Side-chain swaps in a minibinder against a tail completion protein

The target is a tail completion protein from unclassified Caudoviricetes.

Target sequence: MTPEEKRLELHATLVRLLGSSNVYHQPPENLALRFPAIIYERVDYDVEYADDRPYHSVRQWQVSVVSQEPTHPVVDKLMELPTANFKTRYVVSGMQHDVVTIYY

Starting binder sequence: NLKIIEKLIKLLSEYKDKEIIIDIVRALIKNLRKIEDKDDYIKYFRKTKKALKKIKNKKTRRIASFHLSFRLGSKSEEAAKMFVEYLESNR

Predicted structure:
């Protein structure tokens, strides 16, 4: 399975969990995003991998749920995924961000 | 360290290829995340933000801004505000 095919599989999973197509990988600035939204990006790029370490995970993703309302239900659904870890929650400019990491 | 960040910032102006620019931005994010001193972090985050505004290609500039703000939003309020501004920029 190619990296892009794997990403598209993740994307489809996130759409199913959110219950809408408001799932964005690297959203364009001029796109009118609709909320609640899931924004996601691969984050294992920020590691200079130690060549001596075994890797057990394929890829790490940051999956952020952005909503104008507190605690969107999709966060609980994301946490049911096998590798999901809740990282943090913050509110800025009236928007709640729930940050989850997953390996996919 | 901080010298690596300054060198990476300078490199952003020397390349036009989108993939090279985004790799430089990813390296900047990695180094910014390692800064433990709050004043140094704020200083170099702002230098990086300013350098991204100078990227001429609009599409590349937007993607770079997304990466910076999305990845550092959990580390600082300024990055989180940048991310919200990115999401709302097309109202």
């Amino acid at each position: 399975m190619t990296p892009e095919e794997k990403r598209l599989e993740l994307h489809a999973t996130l759409v199913r969990l959110l219950g809408s197509s408001n799932v964005y990988h690297q959203p364009p600035e001029n796109l009118a995003l609709r909320f609640p939204a899931i924004i996601y990006e691969r984050v294992d790029y920020d590691v200079e991998y130690a060549d001596d370490r075994p890797y057990h995970s394929v890829r790490q993703w940051q999956v952020s749920v952005v909503s104008q309302e507190p605690t969107h239900p999709v966060v609980d659904k994301l946490m049911e995924l096998p590798t999901a870890n809740f990282k943090t929650r913050y509110v800025v400019s009236g928007m709640q961000h729930d940050v989850v990491t997953i390996y996919y | 360290n901080l010298k690596i960040i300054e060198k990476l910032i300078k490199l952003l102006s020397e390349y036009k290829d989108k993939e090279i620019i985004i790799d430089i931005v990813r390296a900047l994010i990695k180094n910014l995340r390692k800064i433990e001193d709050k004043d140094d972090y704020i200083k170099y985050f702002r230098k990086t933000k300013k350098a991204l505004k100078k990227i001429k290609n609009k599409k590349t500039r937007r993607i770079a801004s997304f990466h910076l703000s999305f990845r550092l939003g959990s580390k600082s309020e300024e990055a989180a505000k940048m991310f919200v501004e990115y999401l709302e920029s097309n109202r």

All structures and effects on binding here are computed predictions, not measurements.

1. The starting design is the first baseline, the design a variant has to beat. Its Arg26, on helix 2, rests against the target's Tyr45. Would swapping arginine 26 to glutamate improve predicted binding? Result: No, a setback, and the baseline stays. The variant cannot be placed reliably on the target. An added negative charge may be unwelcome near the target's acidic residues, at least with the binder's present set of side chains.

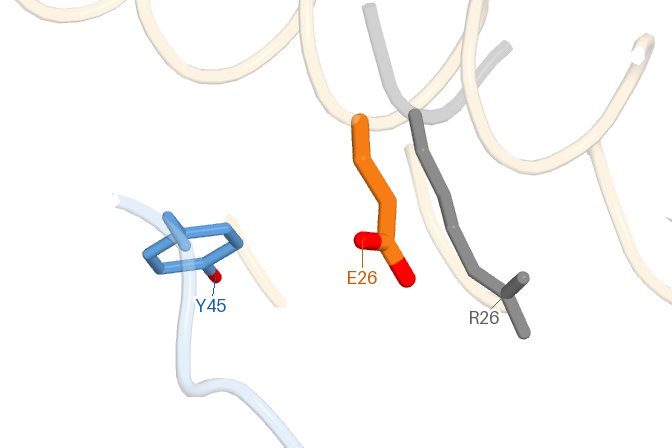
Arginine 26 to glutamate beside target Tyr45, with the old side chain gray, the new one orange and the target blue. These views use one predicted model apiece and draw its polar contacts as dashes; a bond that most other predictions lack is treated as absent in the text.

2. On helix 4, binder Arg71 touches target Val43 and forms a salt bridge with Asp46. Does predicted binding survive arginine 71 to phenylalanine intact? Result: Yes, and it improves greatly, making this the baseline. The ring lies against target Glu41, Val43 and Gln62. Binder His67 gains a hydrogen bond to Glu41, and binder Val84 reaches target Ser93, while binder Arg26 leaves Tyr45. In this setting, covering the target's strands may be worth more than the lost salt bridge.

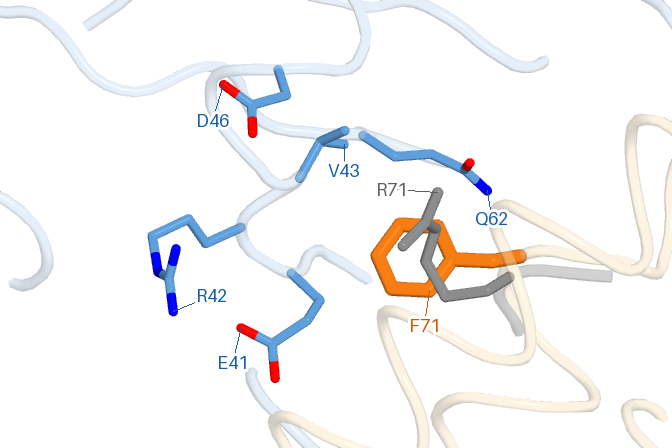
Arginine 71 to phenylalanine, with target Glu41, Arg42, Val43, Asp46 and Gln62.

3. Binder Phe66, also on helix 4, nestles against target Gln26, Pro27, Ile39 and Glu41. Is phenylalanine 66 to leucine an upgrade or a downgrade? Result: A large predicted downgrade, and the swap is dropped. No dependable binding arrangement emerges. Leucine is hydrophobic too, so the site probably needs the breadth and flat face of the ring.

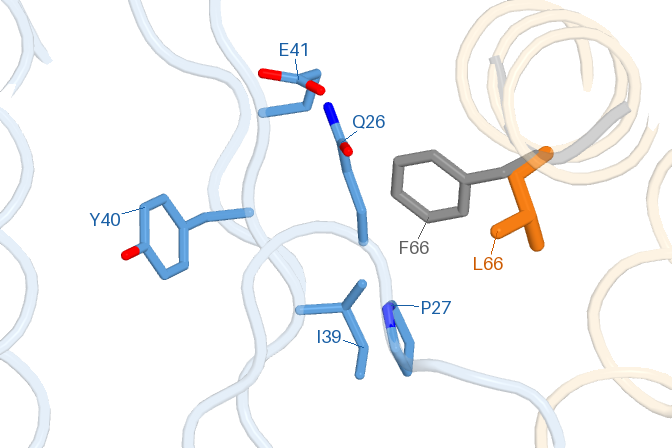
Phenylalanine 66 to leucine, overlaid on the baseline pose, with target Gln26, Pro27, Ile39 and Glu41.

4. On helix 5, binder Ala80 sits against target Tyr90 and Val92. Is alanine 80 to glycine likely to make the binder stickier? Result: Yes, it is predicted to be stickier and becomes the baseline. Glycine only grazes those residues, so no new contact explains the gain. Removing the methyl group may let the helix settle more comfortably against the target's strand.

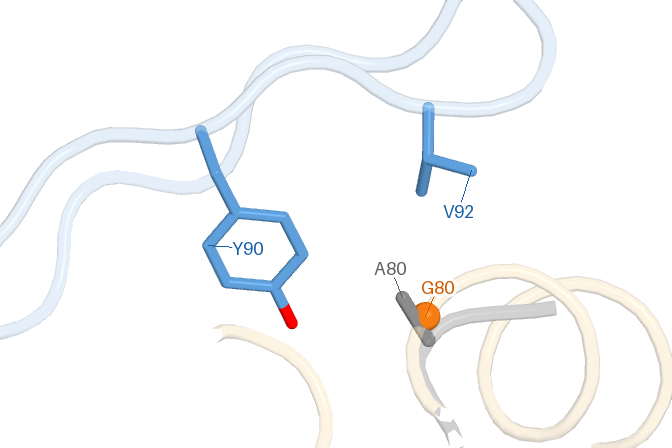
Alanine 80 to glycine, with target Tyr90 and Val92.

5. This step combines lysine 30 to arginine, arginine 62 to serine, histidine 67 to lysine and glutamate 88 to methionine. Binder Lys30 brushes target Tyr45, Arg62 meets target Glu29 and the Pro27 backbone, His67 hydrogen-bonds to target Glu41, and Glu88 has no lasting partner. Is the variant a poorer binder than the baseline? Result: No, it is predicted to bind better, and all four swaps carry forward. Arg30 hydrogen-bonds to the Tyr45 backbone, Ser62 stays against Glu29, Lys67 forms salt bridges with target Glu41 and Asp44, and Met88 leans on target Phe35. Charge pairing and added hydrophobic contact are both plausible reasons, but no swap can be credited alone.

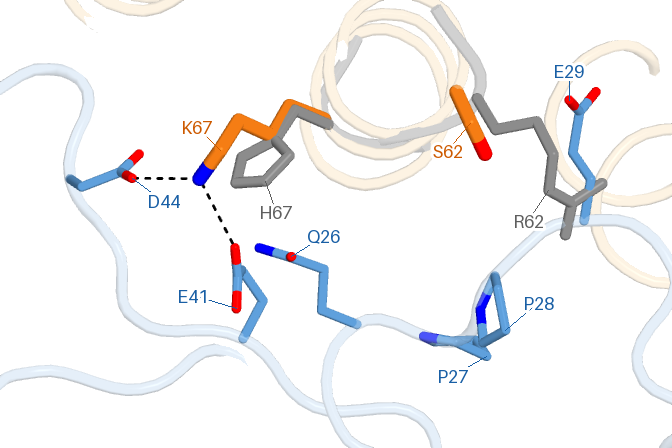
Histidine 67 to lysine and arginine 62 to serine, with target Pro27, Glu29, Glu41 and Asp44.

6. Binder Arg26 now pairs with target Asp44 and touches Tyr45, while binder Phe71 covers target Glu41, Val43, Tyr45 and Gln62. Would arginine 26 to glutamate with phenylalanine 71 to arginine improve predicted binding? Result: Yes, an improvement, and the pair enters the baseline. Glu26 makes no persistent contact. Arg71 forms a salt bridge with Glu41, hydrogen-bonds to the target's Arg42 backbone and lies along Val43 and Tyr45, while binder Arg30 takes over the pairing with Asp44. Glu26 and Arg71 each lose out in earlier comparisons, so context seems to matter. With Arg30 and Lys67 present, Glu26 may balance the binder's crowded positive charges, although the swaps' shares cannot be separated.

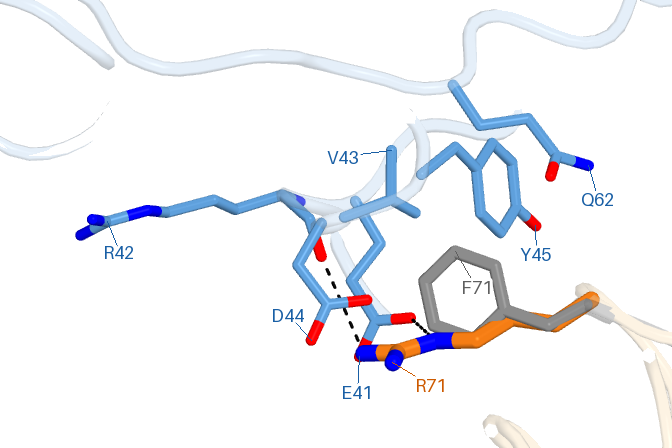
Phenylalanine 71 to arginine, with target Glu41, Arg42, Val43, Asp44, Tyr45 and Gln62.

7. Binder Phe83, on helix 5, presses against target Ile39 and His97. Does predicted binding survive phenylalanine 83 to valine intact? Result: No, it weakens sharply, and the baseline stands. Valine still meets His97 but loses Ile39. The short, branched side chain probably leaves a gap that the ring fills.

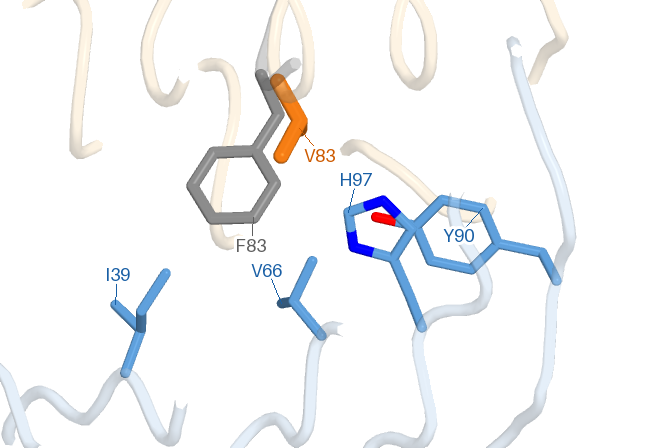
Phenylalanine 83 to valine, with target Ile39, Val66, Tyr90 and His97.

8. Binder Gly80 lies just within reach of target Tyr90 and Val92. Is glycine 80 to tyrosine an upgrade or a downgrade? Result: A large predicted downgrade, so glycine stays. The tyrosine hydrogen-bonds to target Ser64 and His97 and touches Tyr90 and Val99. However, binder Ser74, Lys81 and Phe83 lose their respective contacts with target Tyr90, Val92 and His97. The bulky ring appears to make its own contacts by prying its neighbors away.

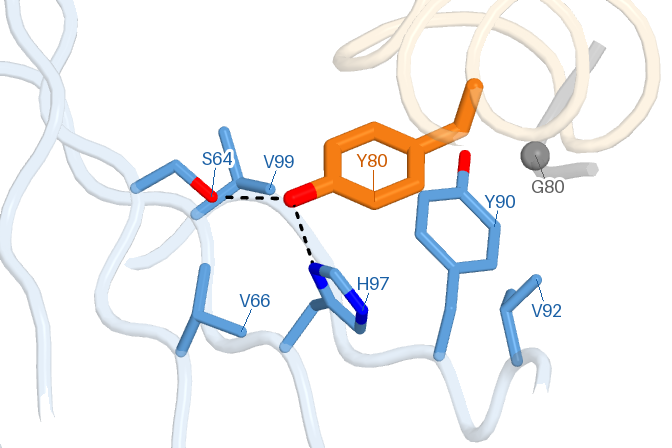
Glycine 80 to tyrosine, with target Ser64, Tyr90, Val92, His97 and Val99.

9. Binder Gly80 still skims target Tyr90 and Val92. Is glycine 80 to aspartate likely to make the binder stickier? Result: No, it is expected to be far less sticky and is set aside. Aspartate presses on both residues, and binder Lys81 loses Val92. Fitting a carboxylate against this largely nonpolar patch probably strips away its water without supplying a countercharge.

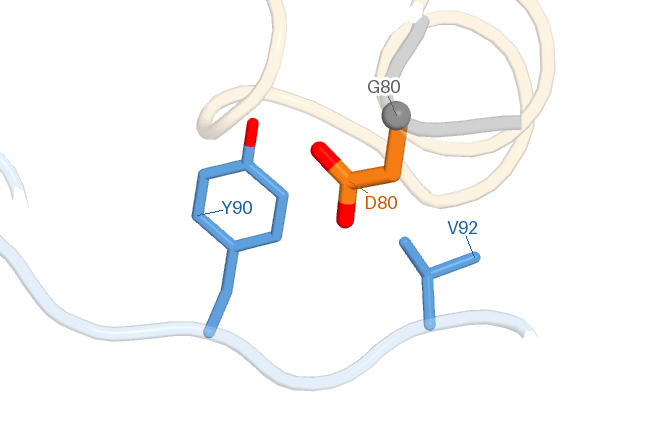
Glycine 80 to aspartate, with target Tyr90 and Val92.

10. The swaps here are lysine 67 to tyrosine, arginine 71 to tyrosine, phenylalanine 83 to glutamine and leucine 87 to glutamine. Binder Lys67 and Arg71 pair with target Glu41, Phe83 touches target Ile39 and His97, and Leu87 sits among target Leu33, Phe35, Ile39 and Val66. Is the variant a poorer binder than the baseline? Result: Yes, far poorer by prediction, and nothing is kept. Its position on the target is uncertain. Losing the salt bridges while putting polar amides against a hydrophobic surface could explain this, but the blame cannot be apportioned.

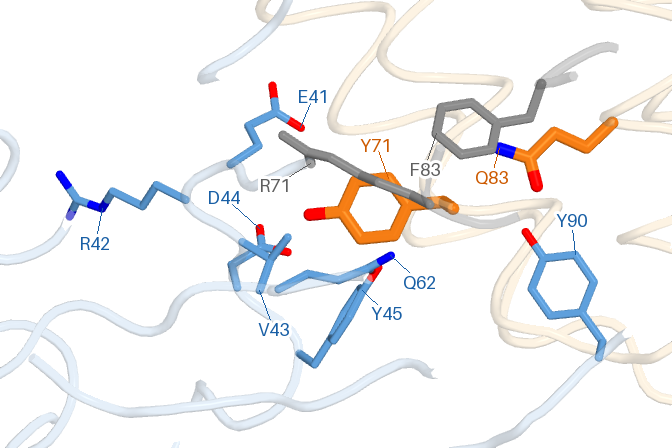
Arginine 71 to tyrosine and phenylalanine 83 to glutamine, overlaid on the baseline pose, with target Glu41, Val43, Tyr45 and Tyr90.

11. This step makes the swaps phenylalanine 70 to proline, phenylalanine 83 to tyrosine, serine 89 to glycine and asparagine 90 to serine. Binder Phe70 spans target Ile39, Tyr40, Glu41, Gln62 and Ser64, with a backbone hydrogen bond to Gln62, and binder Phe83 meets target Ile39 and His97. In the binder's end loop, Ser89 grazes target Glu29, and Asn90 touches target Asn30, Leu31 and Ala32. Would this variant improve on the baseline? Result: No, it is a severe predicted setback and is discarded. No trustworthy complex is modelled. Proline removes a broad contact and may distort helix 4, though the other swaps could contribute.

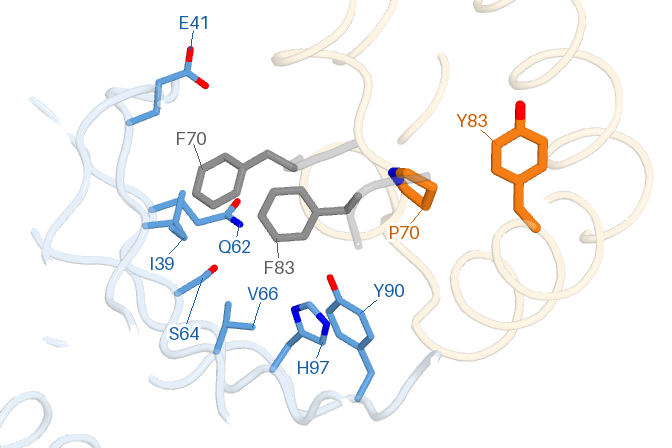
Phenylalanine 70 to proline and phenylalanine 83 to tyrosine, overlaid on the baseline pose, with target Ile39, Glu41, Gln62, Ser64 and His97.

12. Binder Arg71 engages target Glu41, Arg42, Val43 and Tyr45, while binder Gly80 lightly meets target Tyr90 and Val92. Does predicted binding survive arginine 71 to glutamine with glycine 80 to alanine intact? Result: No, it weakens, and neither swap stays. Gln71 keeps Val43 but replaces the Glu41 salt bridge with a hydrogen bond. Ala80 rests on Tyr90 and Val92, while binder Ser74, Val84 and Leu87 lose target Tyr90, Met95 and Val66, respectively. The missing charge, the restored methyl group or both may be responsible.

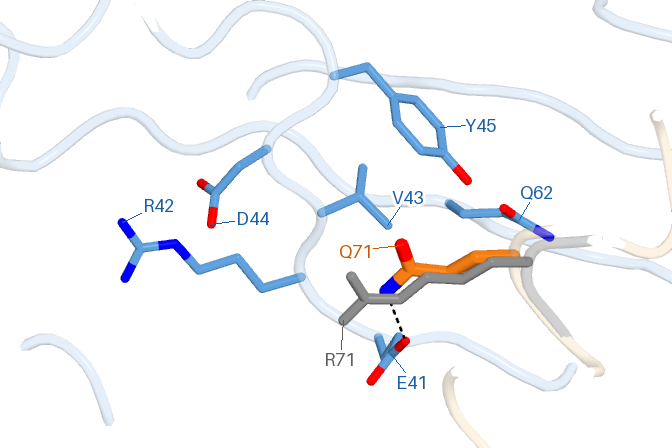
Arginine 71 to glutamine, with target Glu41, Arg42, Val43 and Tyr45.

13. Binder Lys81, on helix 5, lies against target Val92. Is lysine 81 to glutamate an upgrade or a downgrade? Result: Neither; the prediction is a sideways move, and the baseline keeps lysine. Glutamate touches Val92 as well. The contact probably uses the hydrocarbon stem that both side chains share, leaving the charge at the tip unimportant.

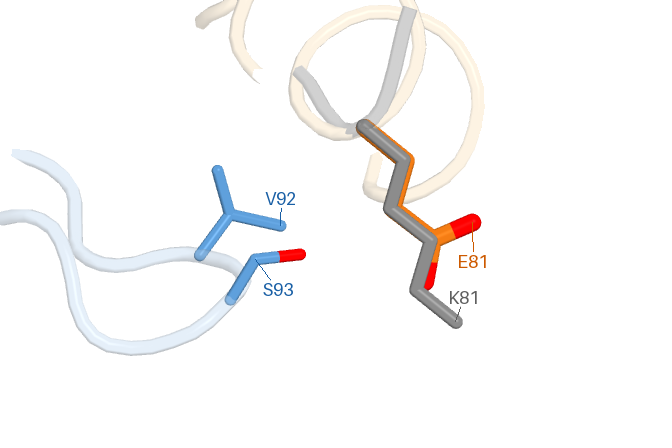
Lysine 81 to glutamate, with target Val92 and Ser93.

14. This variant carries phenylalanine 70 to tyrosine, arginine 71 to isoleucine, serine 74 to valine and asparagine 90 to leucine. Binder Phe70 covers the strands around target Ile39 and Gln62, Arg71 pairs with target Glu41, Ser74 touches target Tyr90, and Asn90 follows the target loop from Asn30 to Ala32. Are these swaps likely to make the binder stickier? Result: No, it is predicted to be much less sticky, and the baseline holds. With no credible placement, contacts cannot identify the cause. Isoleucine cannot keep the salt bridge, and the added hydroxyl at position 70 may fit poorly.

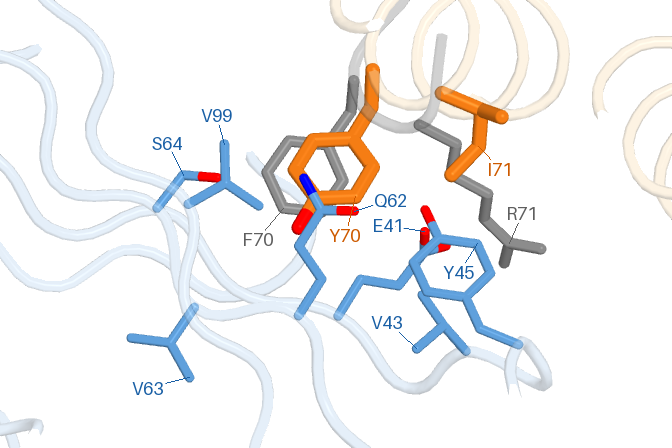
Phenylalanine 70 to tyrosine and arginine 71 to isoleucine, overlaid on the baseline pose, with target Glu41, Val43, Tyr45, Gln62 and Ser64.

15. Binder Phe83 bridges target Ile39 and His97. Is the variant with only phenylalanine 83 to tyrosine a poorer binder than the baseline? Result: Yes, it is computed to be far poorer, so phenylalanine remains. Tyrosine keeps His97 but loses Ile39, and binder Leu87 comes away from target Phe35. An aromatic ring is apparently not enough, perhaps because the hydroxyl adds length and polarity at a snug, hydrophobic site.

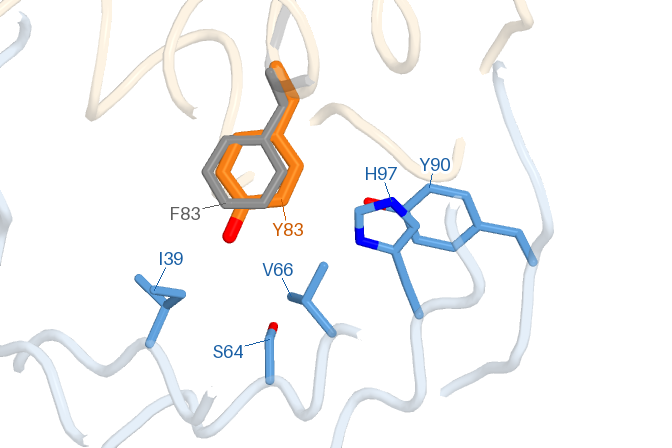
Phenylalanine 83 to tyrosine, with target Ile39, Ser64, Val66, Tyr90 and His97.

16. Binder Tyr86 lies along target Pro27, Pro28 and Glu29, hydrogen-bonding to that loop's backbone. Binder Leu87 fits against target Leu33, Phe35, Ile39 and Val66. Would tyrosine 86 to phenylalanine with leucine 87 to proline improve predicted binding? Result: No, a major setback, and both swaps are dropped. The binder has no well-defined position on the target. Phenylalanine lacks the hydrogen-bonding hydroxyl, while proline gives up hydrophobic reach and may disrupt helix 5, so either could be at fault.

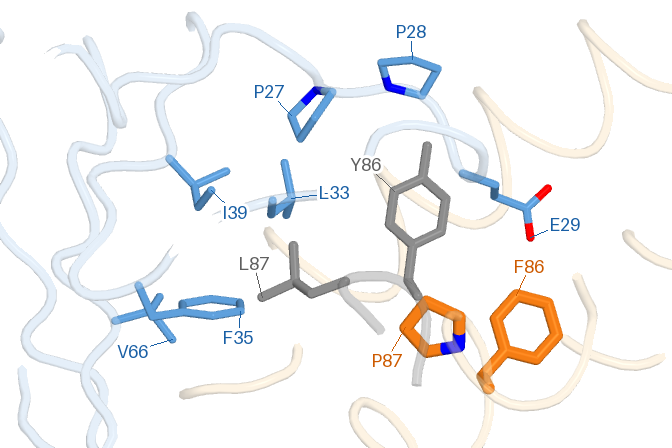
Leucine 87 to proline and tyrosine 86 to phenylalanine, overlaid on the baseline pose, with target Pro27, Glu29, Leu33, Phe35, Ile39 and Val66.

17. This step joins arginine 30 to lysine, serine 62 to arginine, lysine 67 to histidine and phenylalanine 83 to lysine. Binder Arg30 and Lys67 pair with target Asp44 and Glu41, respectively, Ser62 hydrogen-bonds to target Glu29, and Phe83 rests on target Ile39 and His97. Does predicted binding survive intact? Result: No, it weakens greatly, and the baseline is unchanged. The modelled complex is too uncertain to read. A charge at hydrophobic position 83 is a likely cause, but the other swaps also undo much of step 5.

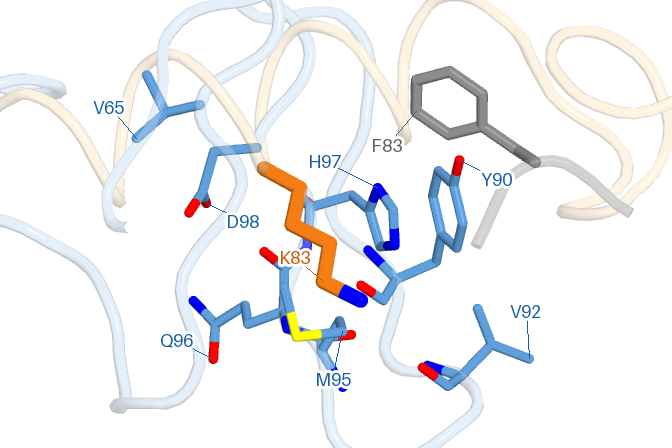
Phenylalanine 83 to lysine, overlaid on the baseline pose, with target Tyr90, Val92, Met95 and His97.

The best design overall comes from step 6. Its interface is confidently modelled, and it is predicted to bind far better than the start. Its new residues are Glu26, Arg30, Ser62, Lys67, Gly80 and Met88, with position 71 back at the original arginine.

Final binder sequence: NLKIIEKLIKLLSEYKDKEIIIDIVEALIRNLRKIEDKDDYIKYFRKTKKALKKIKNKKTRSIASFKLSFRLGSKSEEAGKMFVEYLMSNR

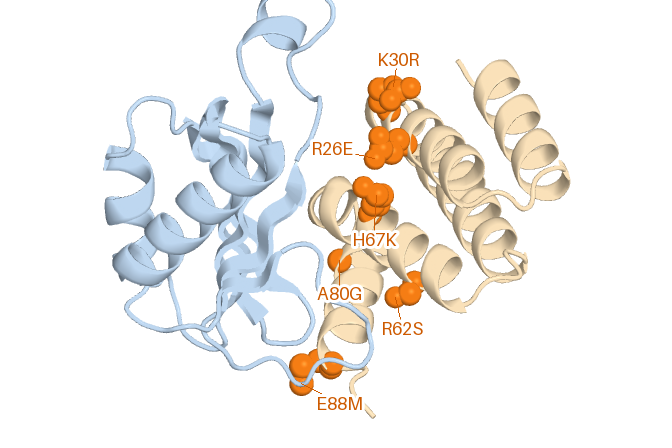
The whole final complex, with the target pale blue, the binder pale orange and the side chains that differ from the start as orange spheres.

Against this target, the predictions favor a hydrophobic center on binder helices 4 and 5, where Phe66, Phe70, Phe83 and Leu87 gather around target Ile39. The case for phenylalanine is clearest at position 66, where leucine fares badly, and at 83, where valine and tyrosine do. Support for Phe70, Leu87 and the loop-binding Tyr86 is less direct, since they change only alongside other residues.

Beside that center, the predictions favor positive side chains at binder positions 30, 67 and 71, facing target Glu41 and Asp44. These choices seem interdependent: phenylalanine beats arginine at 71 in the starting design, and Glu26 appears in an improvement only alongside other swaps. Binder position 80 does best as glycine, while 81 accepts either charge. The predictions argue against bulk or negative charge at 80, smaller or more polar side chains in the hydrophobic center and, more tentatively, proline within the contact helices.